# Reading an antibody interface swap by swap

The target is the small subunit of nitrite reductase (NAD(P)H) from Pseudomonadota.

Target sequence: MTEWVKVCSKSELPDDSGVGALVHGHQIALFYQAELDRVFAIDNHDPVMDANVICHGIIGDLKGQWVVASPLLKQHYNLETGQCLEKSELRLRVWPVRVCQDQIEVQWAGA

Starting antibody Fv, with heavy (H:) and light (L:) chains each numbered sequentially: VH: EVQLLESGGGLVQPGGSLRLSCAASGFTSDDYVESWVRQAPGKGLEWVSAIIVVDGSTYYADSVKGRFTISRDNSKNTLYLQMNSLRAEDTAVYYCARSELSYMTAFDLWGRGTLVTVSS VL: QSVLTQPPSVSAAPGQKVTISCSGSSSTGDIKFVSWYQQLPGTAPKLLIYDDSERPSGIPDRFSGSKSGTSATLGITGLQTGDEADYYCGTFEVEKRQAVFGGGTKLTVL

Predicted structure:
Amino acid sequence: MTEWVKVCSKSELPDDSGVGALVHGHQIALFYQAELDRVFAIDNHDPVMDANVICHGIIGDLKGQWVVASPLLKQHYNLETGQCLEKSELRLRVWPVRVCQDQIEVQWAGA
Amino acid sequence: EVQLLESGGGLVQPGGSLRLSCAASGFTSDDYVESWVRQAPGKGLEWVSAIIVVDGSTYYADSVKGRFTISRDNSKNTLYLQMNSLRAEDTAVYYCARSELSYMTAFDLWGRGTLVTVSS
Amino acid sequence: QSVLTQPPSVSAAPGQKVTISCSGSSSTGDIKFVSWYQQLPGTAPKLLIYDDSERPSGIPDRFSGSKSGTSATLGITGLQTGDEADYYCGTFEVEKRQAVFGGGTKLTVL
Repeated sequence: MTEWVKVCSKSELPDDSGVGALVHGHQIALFYQAELDRVFAIDNHDPVMDANVICHGIIGDLKGQWVVASPLLKQHYNLETGQCLEKSELRLRVWPVRVCQDQIEVQWAGA
Repeated sequence: EVQLLESGGGLVQPGGSLRLSCAASGFTSDDYVESWVRQAPGKGLEWVSAIIVVDGSTYYADSVKGRFTISRDNSKNTLYLQMNSLRAEDTAVYYCARSELSYMTAFDLWGRGTLVTVSS
Repeated sequence: QSVLTQPPSVSAAPGQKVTISCSGSSSTGDIKFVSWYQQLPGTAPKLLIYDDSERPSGIPDRFSGSKSGTSATLGITGLQTGDEADYYCGTFEVEKRQAVFGGGTKLTVL
């Protein structure tokens, strides 16, 4: 079953900087891209280093894809699909996200 | 002044334990990785362990896994290395070092080291 | 045993140029995020080069780094007697999630 979980206000997301959010014990990285006026939600866990650091990464456009670069070893993950550009076997979970009356909500699908 | 200061070294018998400390001052640690690097007398550098300060993830060299534990007390801005089941080959000067999160293998600040001698 | 091989020693006269190599094994593949350190006698190491070729603030441009595939090189021009030290390369072994240093190179300035 799915539910929308309120995590923060849109004003708490700095332009192009990440914020970590805890949703039912799961760490999610949120990014606001100002040129697109769009929020992305992706798993905060970097599987290469087994560390919760994705929200400390830098977002950008790389070869026509919006990506986040992990701060540690610079792996790039597509913000829409979670696909790692350097390691085809790696994919982060992406989360449906919406803005309702200036509140950021993430869709929690359970297990 | 930005610095790292190690303490806690000394003489210990094989099989014994010792706890090293590294006090950090002059910088906010959240954006850093903190590491222990050792150097046996007359030998090269050997990376021992690291902790990512922001999330607490830890990493160890194979030579110390299961015997050494890295930890940090953020309220004291102090890094620790708990060394158990010590062996003669653990004899070394132990440095603490830091790196920026974005350049985790670039140790840009080092302490002066503390000597650990494991001898019967 | 180090996965990074450096020559044990190099030497050159003051004012000359020297290079120090750092090679990964053929079985380990490419080396990444190479750093170089100078260790003067009786002191802690000092970062010279990071991210393969970048110099921290305060390191003169006579120190340079480069990388090609499984090999990296530290270049030192205009050698000074104060450059006499041990030099280490460092990299990251991704599969083990471990940093690793080369065995070190002693530079003698004759």

Every structure here is a computed model, and every binding outcome is a prediction drawn from those models.

## Trial 1: H:D55->Y and H:Y59->R

H:D55 rests against the target's A51 and N52 and hydrogen-bonds to the N52 backbone. H:Y59 lies on M49 and bonds to its backbone. (Unprefixed residues are always the target's.) How would these swaps change engagement?

Predicted engagement weakens greatly, so the starting design remains the parent, the best so far. No reliable pose emerges. Both replacements probably have the wrong reach for those backbone groups.

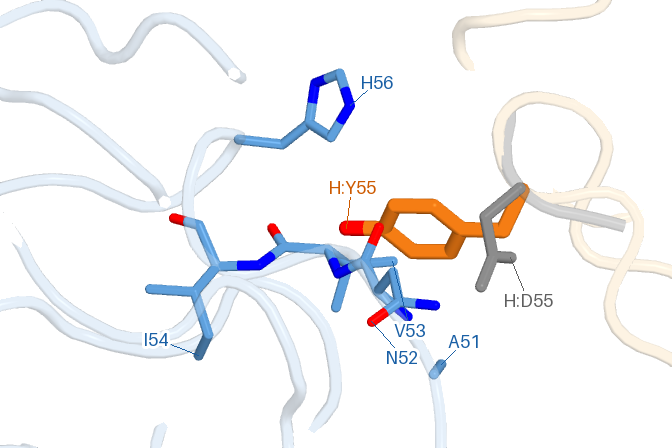
H:D55->Y on the parent's pose near A51, N52 and H56, with the old side chain gray, the new one orange and target residues blue. Throughout, dashed lines are the polar contacts of just the one model drawn; only those that persist from model to model count as bonds in the text.

## Trial 2: H:S57->N and H:L101->A

H:S57 bonds to the D50 backbone and touches A51, while H:L101 nestles against the target's histidine H56, P71 and L72. Could you order this variant without fear of losing binding?

No, predicted binding drops. Asparagine keeps serine's contacts, but alanine only grazes P71, L72 and L73. Neighbors rearrange, and H:D55 loses its bond to N52. The missing leucine bulk is the likelier cause.

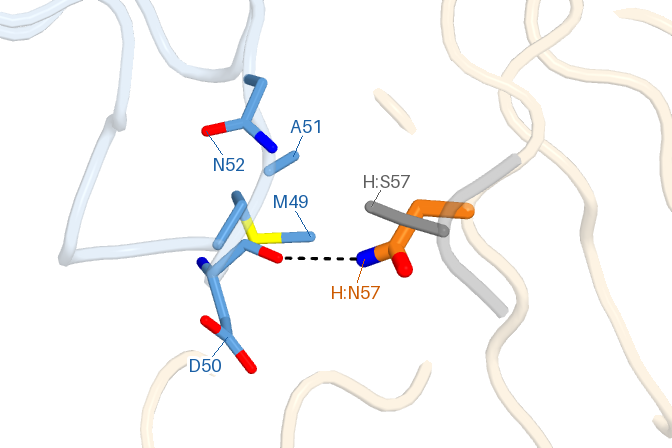
H:S57->N beside M49, D50, A51 and N52.

## Trial 3: H:D55->L and H:M104->G

H:D55 holds the N52 backbone, and H:M104 lies against M49 and L72. Do these swaps compromise binding?

Yes, severely in the prediction, and the binder cannot be placed with confidence. Leucine's side chain cannot hydrogen-bond and glycine offers nothing to pack, so either could be responsible.

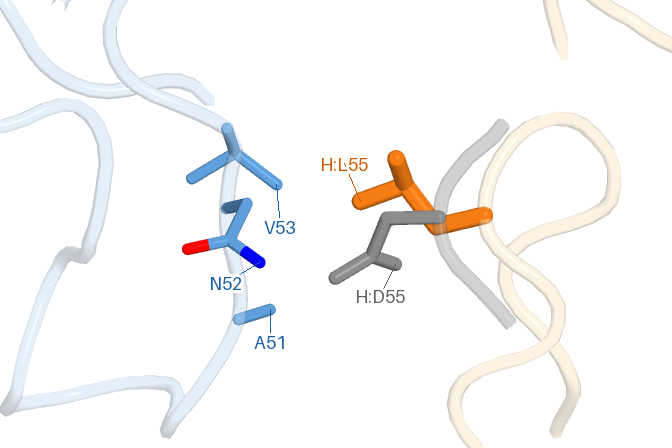
H:D55->L beside A51, N52 and V53.

## Trial 4: H:I52->V, H:L101->V, L:F92->Y and L:R97->I

H:I52 and H:L101 both meet L72, and L:F92 covers M49 and L73. L:R97 leans on M49 and bonds to the backbone of P47 and V48. Where does this variant land relative to the parent?

It is predicted to land far below, with no dependable pose. The valines trim the nonpolar surface, tyrosine adds a hydroxyl, and isoleucine lacks arginine's hydrogen-bond donors. Their effects cannot be separated.

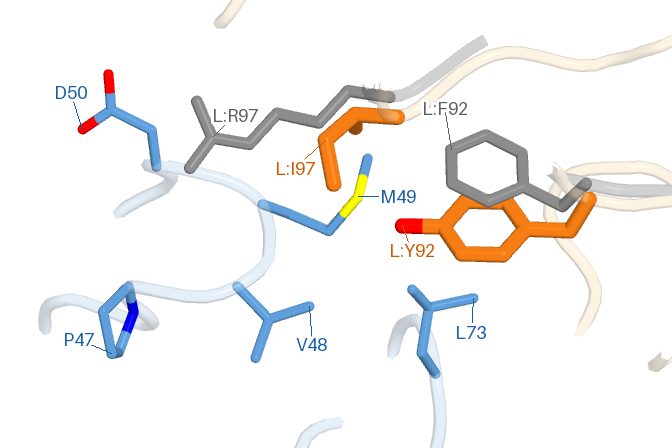
L:R97->I and L:F92->Y on the parent's pose near P47, V48, M49 and L73.

## Trial 5: H:M104->I and L:F92->L

H:M104 touches M49 and L72, and L:F92 touches M49 and L73. Will the target be bound less tightly?

No, about equally tightly in the model, and the parent stays. Leucine keeps the ring's partners, while isoleucine only brushes methionine's. An aromatic ring appears unnecessary at L:92.

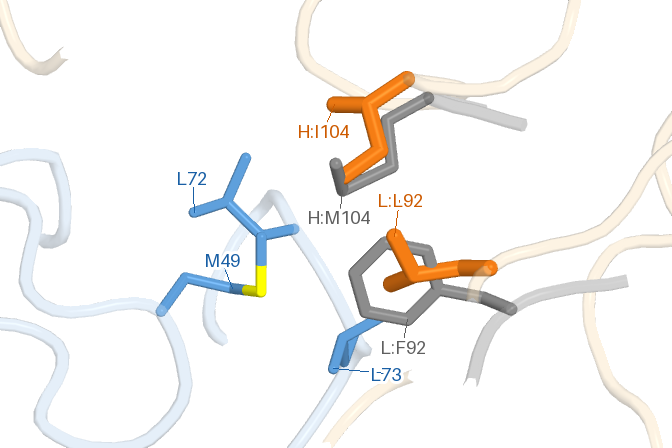
L:F92->L and H:M104->I around M49, L72 and L73.

## Trial 6: H:M104->L and L:F92->I

The same methionine and phenylalanine, facing M49, L72 and L73, receive the opposite assignment. How does engagement change?

Predicted engagement strengthens, and this variant becomes the parent. H:L104 sits against L72 though no longer M49, and L:I92 retains M49 and L73. Leucine, branching farther from the backbone than isoleucine, may fit H:104 better, but neither swap is tested alone.

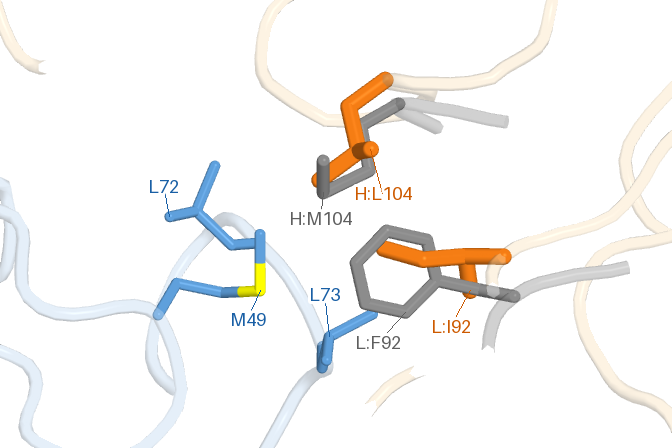
L:F92->I and H:M104->L around M49, L72 and L73.

## Trial 7: H:D31->E and L:A99->I

Neither H:D31 nor L:A99 has a steady contact with the target. Can you make these swaps without losing binding?

Yes, binding is expected to improve, and both carry forward. H:E31 touches and hydrogen-bonds to H56, plausibly because glutamate reaches one carbon farther. L:I99 makes no lasting contact, and H:L104 slips off L72. The new bond may help, but so may an indirect effect of L:I99.

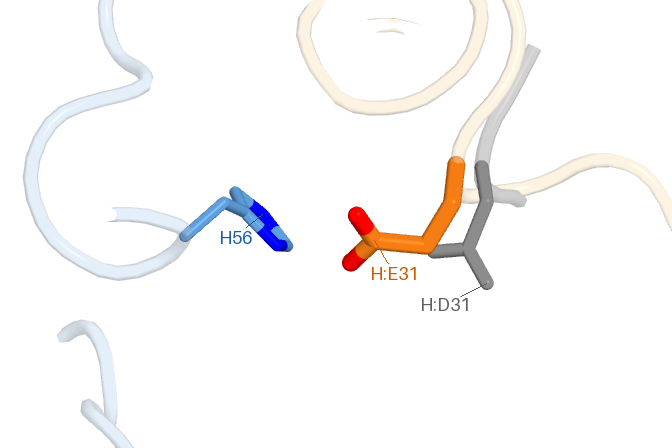
H:D31->E beside the target's H56.

## Trial 8: H:V54->I and H:Y59->F

H:V54 rests on H56, and H:Y59 both touches M49 and bonds to its backbone. Is binding compromised?

Yes, predicted binding falls, so the parent stands. Both new residues keep their packing partners, but the M49 bond disappears with tyrosine's hydroxyl, and H:E31 loses its bond to H56. The hydroxyl probably matters, though the larger isoleucine may also disturb the region around H56.

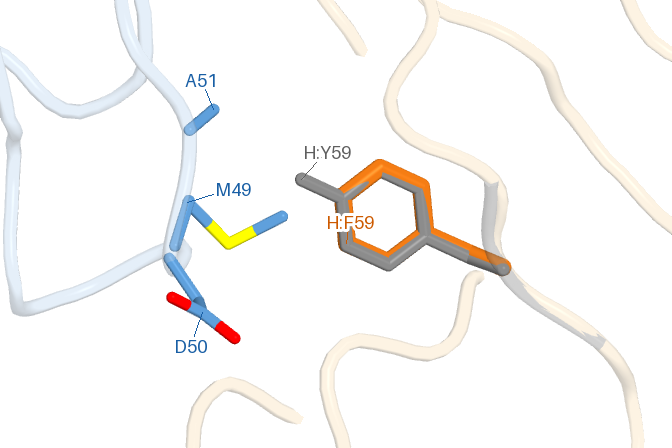
H:Y59->F beside M49, D50 and A51.

## Trial 9: H:V33->I, H:S102->D, H:Y103->Q and L:E93->L

H:S102 bonds through its own backbone to K74, while the other three have no persistent contact. Where does the variant land?

It lands above the parent in the prediction, and all four swaps are kept. H:D102 preserves the K74 bond and adds contact with P71, H:I33 skims L72, and H:Q103 and L:L93 remain uninvolved. H:L104 now meets L72 and L73, while L:I92 leaves M49 and L73. Better packing along this loop, or a negative charge near K74, could explain the gain.

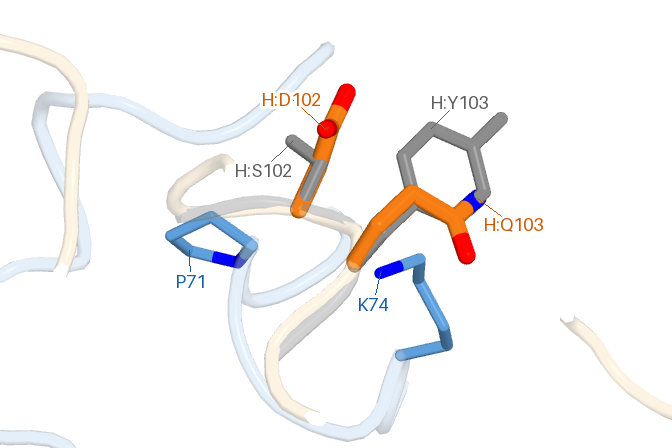
H:S102->D and H:Y103->Q near P71 and K74.

## Trial 10: H:D55->G and L:V94->L

H:D55 touches N52 and bonds to its backbone, and L:V94 sits against L73. Will the hold be less tight?

Yes, predicted binding is far weaker. Glycine loses touch with the target, whereas leucine still reaches L73 and L:I92 regains M49. This points to the missing aspartate as the likely main cause.

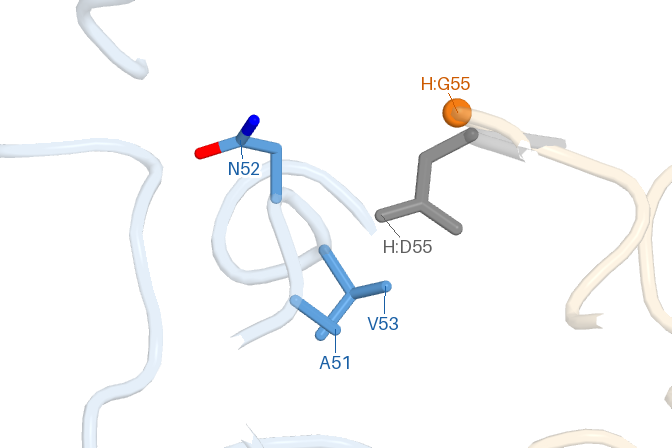
H:D55->G beside A51, N52 and V53.

## Trial 11: H:I52->W, H:D55->Q, H:Y59->I and L:R97->L

H:I52 contacts L72, while the other three bond to the target backbone at N52, M49, P47 and V48. What happens to engagement?

Predicted engagement weakens drastically, and no trustworthy pose is found. Tryptophan may crowd L72, and the other swaps remove or displace the groups that grip the backbone.

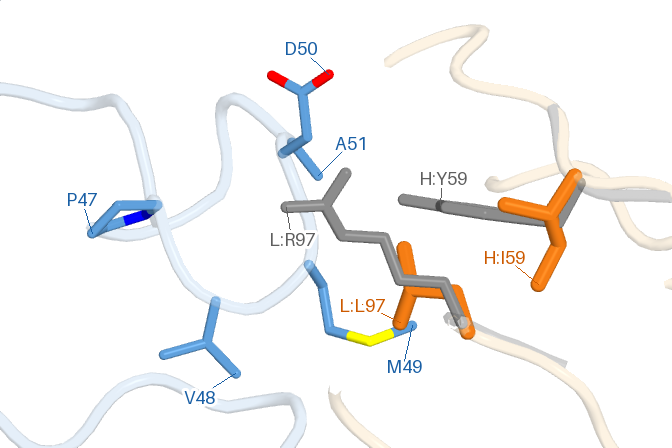
L:R97->L and H:Y59->I on the parent's pose near P47, V48 and M49.

## Trial 12: H:E31->I and L:F33->P

H:E31 bonds to H56, and L:F33 spreads over L73 and K74. Could you order this variant and expect to keep binding?

Yes, predicted binding holds about steady, and the parent is retained. Isoleucine has no stable contact, proline just grazes L73, and L:I92 returns to M49. The contacts do not readily explain the tie, but it suggests that neither the H56 bond nor the ring is essential.

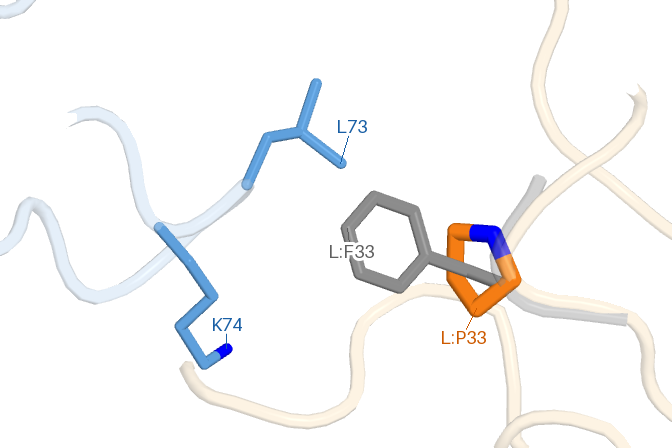
L:F33->P beside L73 and K74.

## Trial 13: H:D55->Q and L:R97->I

H:D55 bonds to the backbone of N52, and L:R97 to that of P47 and V48. Does this pair compromise binding?

Yes, predicted binding suffers heavily. Glutamine still touches N52, isoleucine still touches M49, and L:I92 picks up M49. Yet the backbone bonds vanish, as does the bond from H:E31 to H56. Mere contact apparently cannot replace well-placed polar groups here.

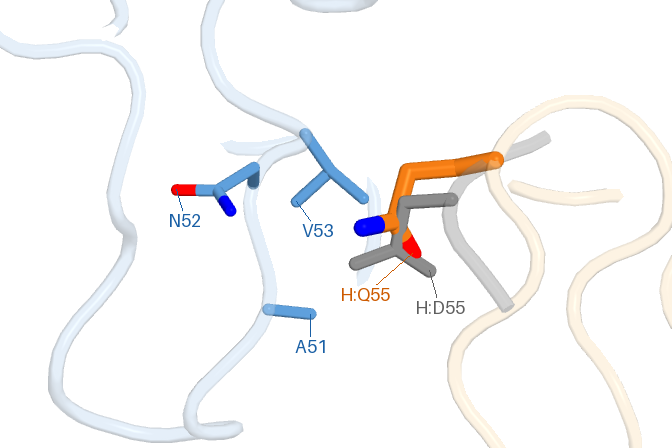
H:D55->Q beside A51, N52 and V53.

## Trial 14: H:I33->P, H:I52->P, H:D102->E and L:V94->A

H:I33 brushes L72 and H:I52 presses on it. H:D102 meets P71 and K74, and L:V94 meets L73. Where does this variant fall relative to the parent?

The prediction puts it far below, without a credible pose. The prolines may distort the heavy-chain loops and alanine offers L73 less surface. Glutamate's own effect cannot be read.

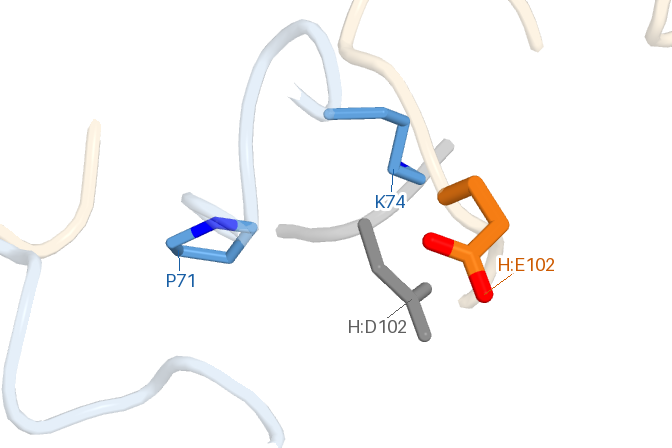
H:D102->E on the parent's pose near P71 and K74.

## Trial 15: H:V54->Q, H:Y59->F, H:L101->S and L:R97->L

H:V54 and H:L101 flank H56, with the leucine also on P71 and L72. H:Y59 and L:R97 bond to the backbone from P47 to M49. Will the target be held less tightly?

Yes, much less tightly in the prediction, and the pose is uncertain. Nonpolar contacts turn polar while hydrogen-bonding groups are removed, which probably mismatches both surfaces.

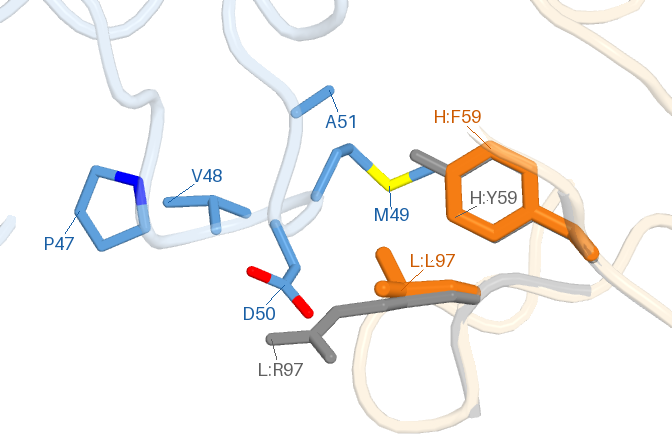
L:R97->L and H:Y59->F on the parent's pose near P47, V48 and M49.

## The final design

The best design comes from trial 9 and is predicted to bind far better than the start, with a confidently modeled interface. It carries H:D31->E, H:V33->I, H:S102->D, H:Y103->Q, H:M104->L, L:F92->I, L:E93->L and L:A99->I.

Final sequence: VH: EVQLLESGGGLVQPGGSLRLSCAASGFTSDEYIESWVRQAPGKGLEWVSAIIVVDGSTYYADSVKGRFTISRDNSKNTLYLQMNSLRAEDTAVYYCARSELDQLTAFDLWGRGTLVTVSS VL: QSVLTQPPSVSAAPGQKVTISCSGSSSTGDIKFVSWYQQLPGTAPKLLIYDDSERPSGIPDRFSGSKSGTSATLGITGLQTGDEADYYCGTILVEKRQIVFGGGTKLTVL

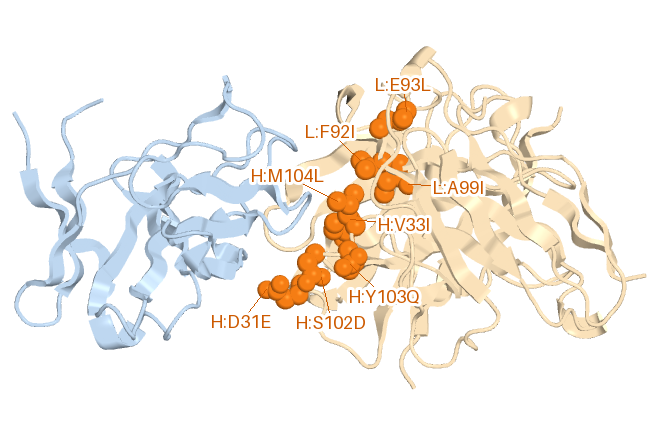
The whole final complex, with the target pale blue, the binder pale orange and side chains that differ from the start as orange spheres.

## What this target wants

Along the P47 to N52 loop, the predictions favor side chains that hydrogen-bond to the target's backbone: aspartate at H:55, tyrosine at H:59 and arginine at L:97. Every variant altering one of these fares worse, although always alongside other swaps.

Around P71, L72, L73 and H56, they favor fitted aliphatic side chains: H:I52, H:V54, H:L101, H:L104 and L:V94. Aspartate at H:102 suits the edge by P71 and K74. Glutamate at H:31 and phenylalanine at L:33 add contacts but appear replaceable, and L:92 needs no ring.

The predictions argue against stripping those backbone-binding groups, shrinking H:L101, or placing proline or tryptophan at H:52. The predicted gains come from leaving these anchors in place and adjusting the residues around them.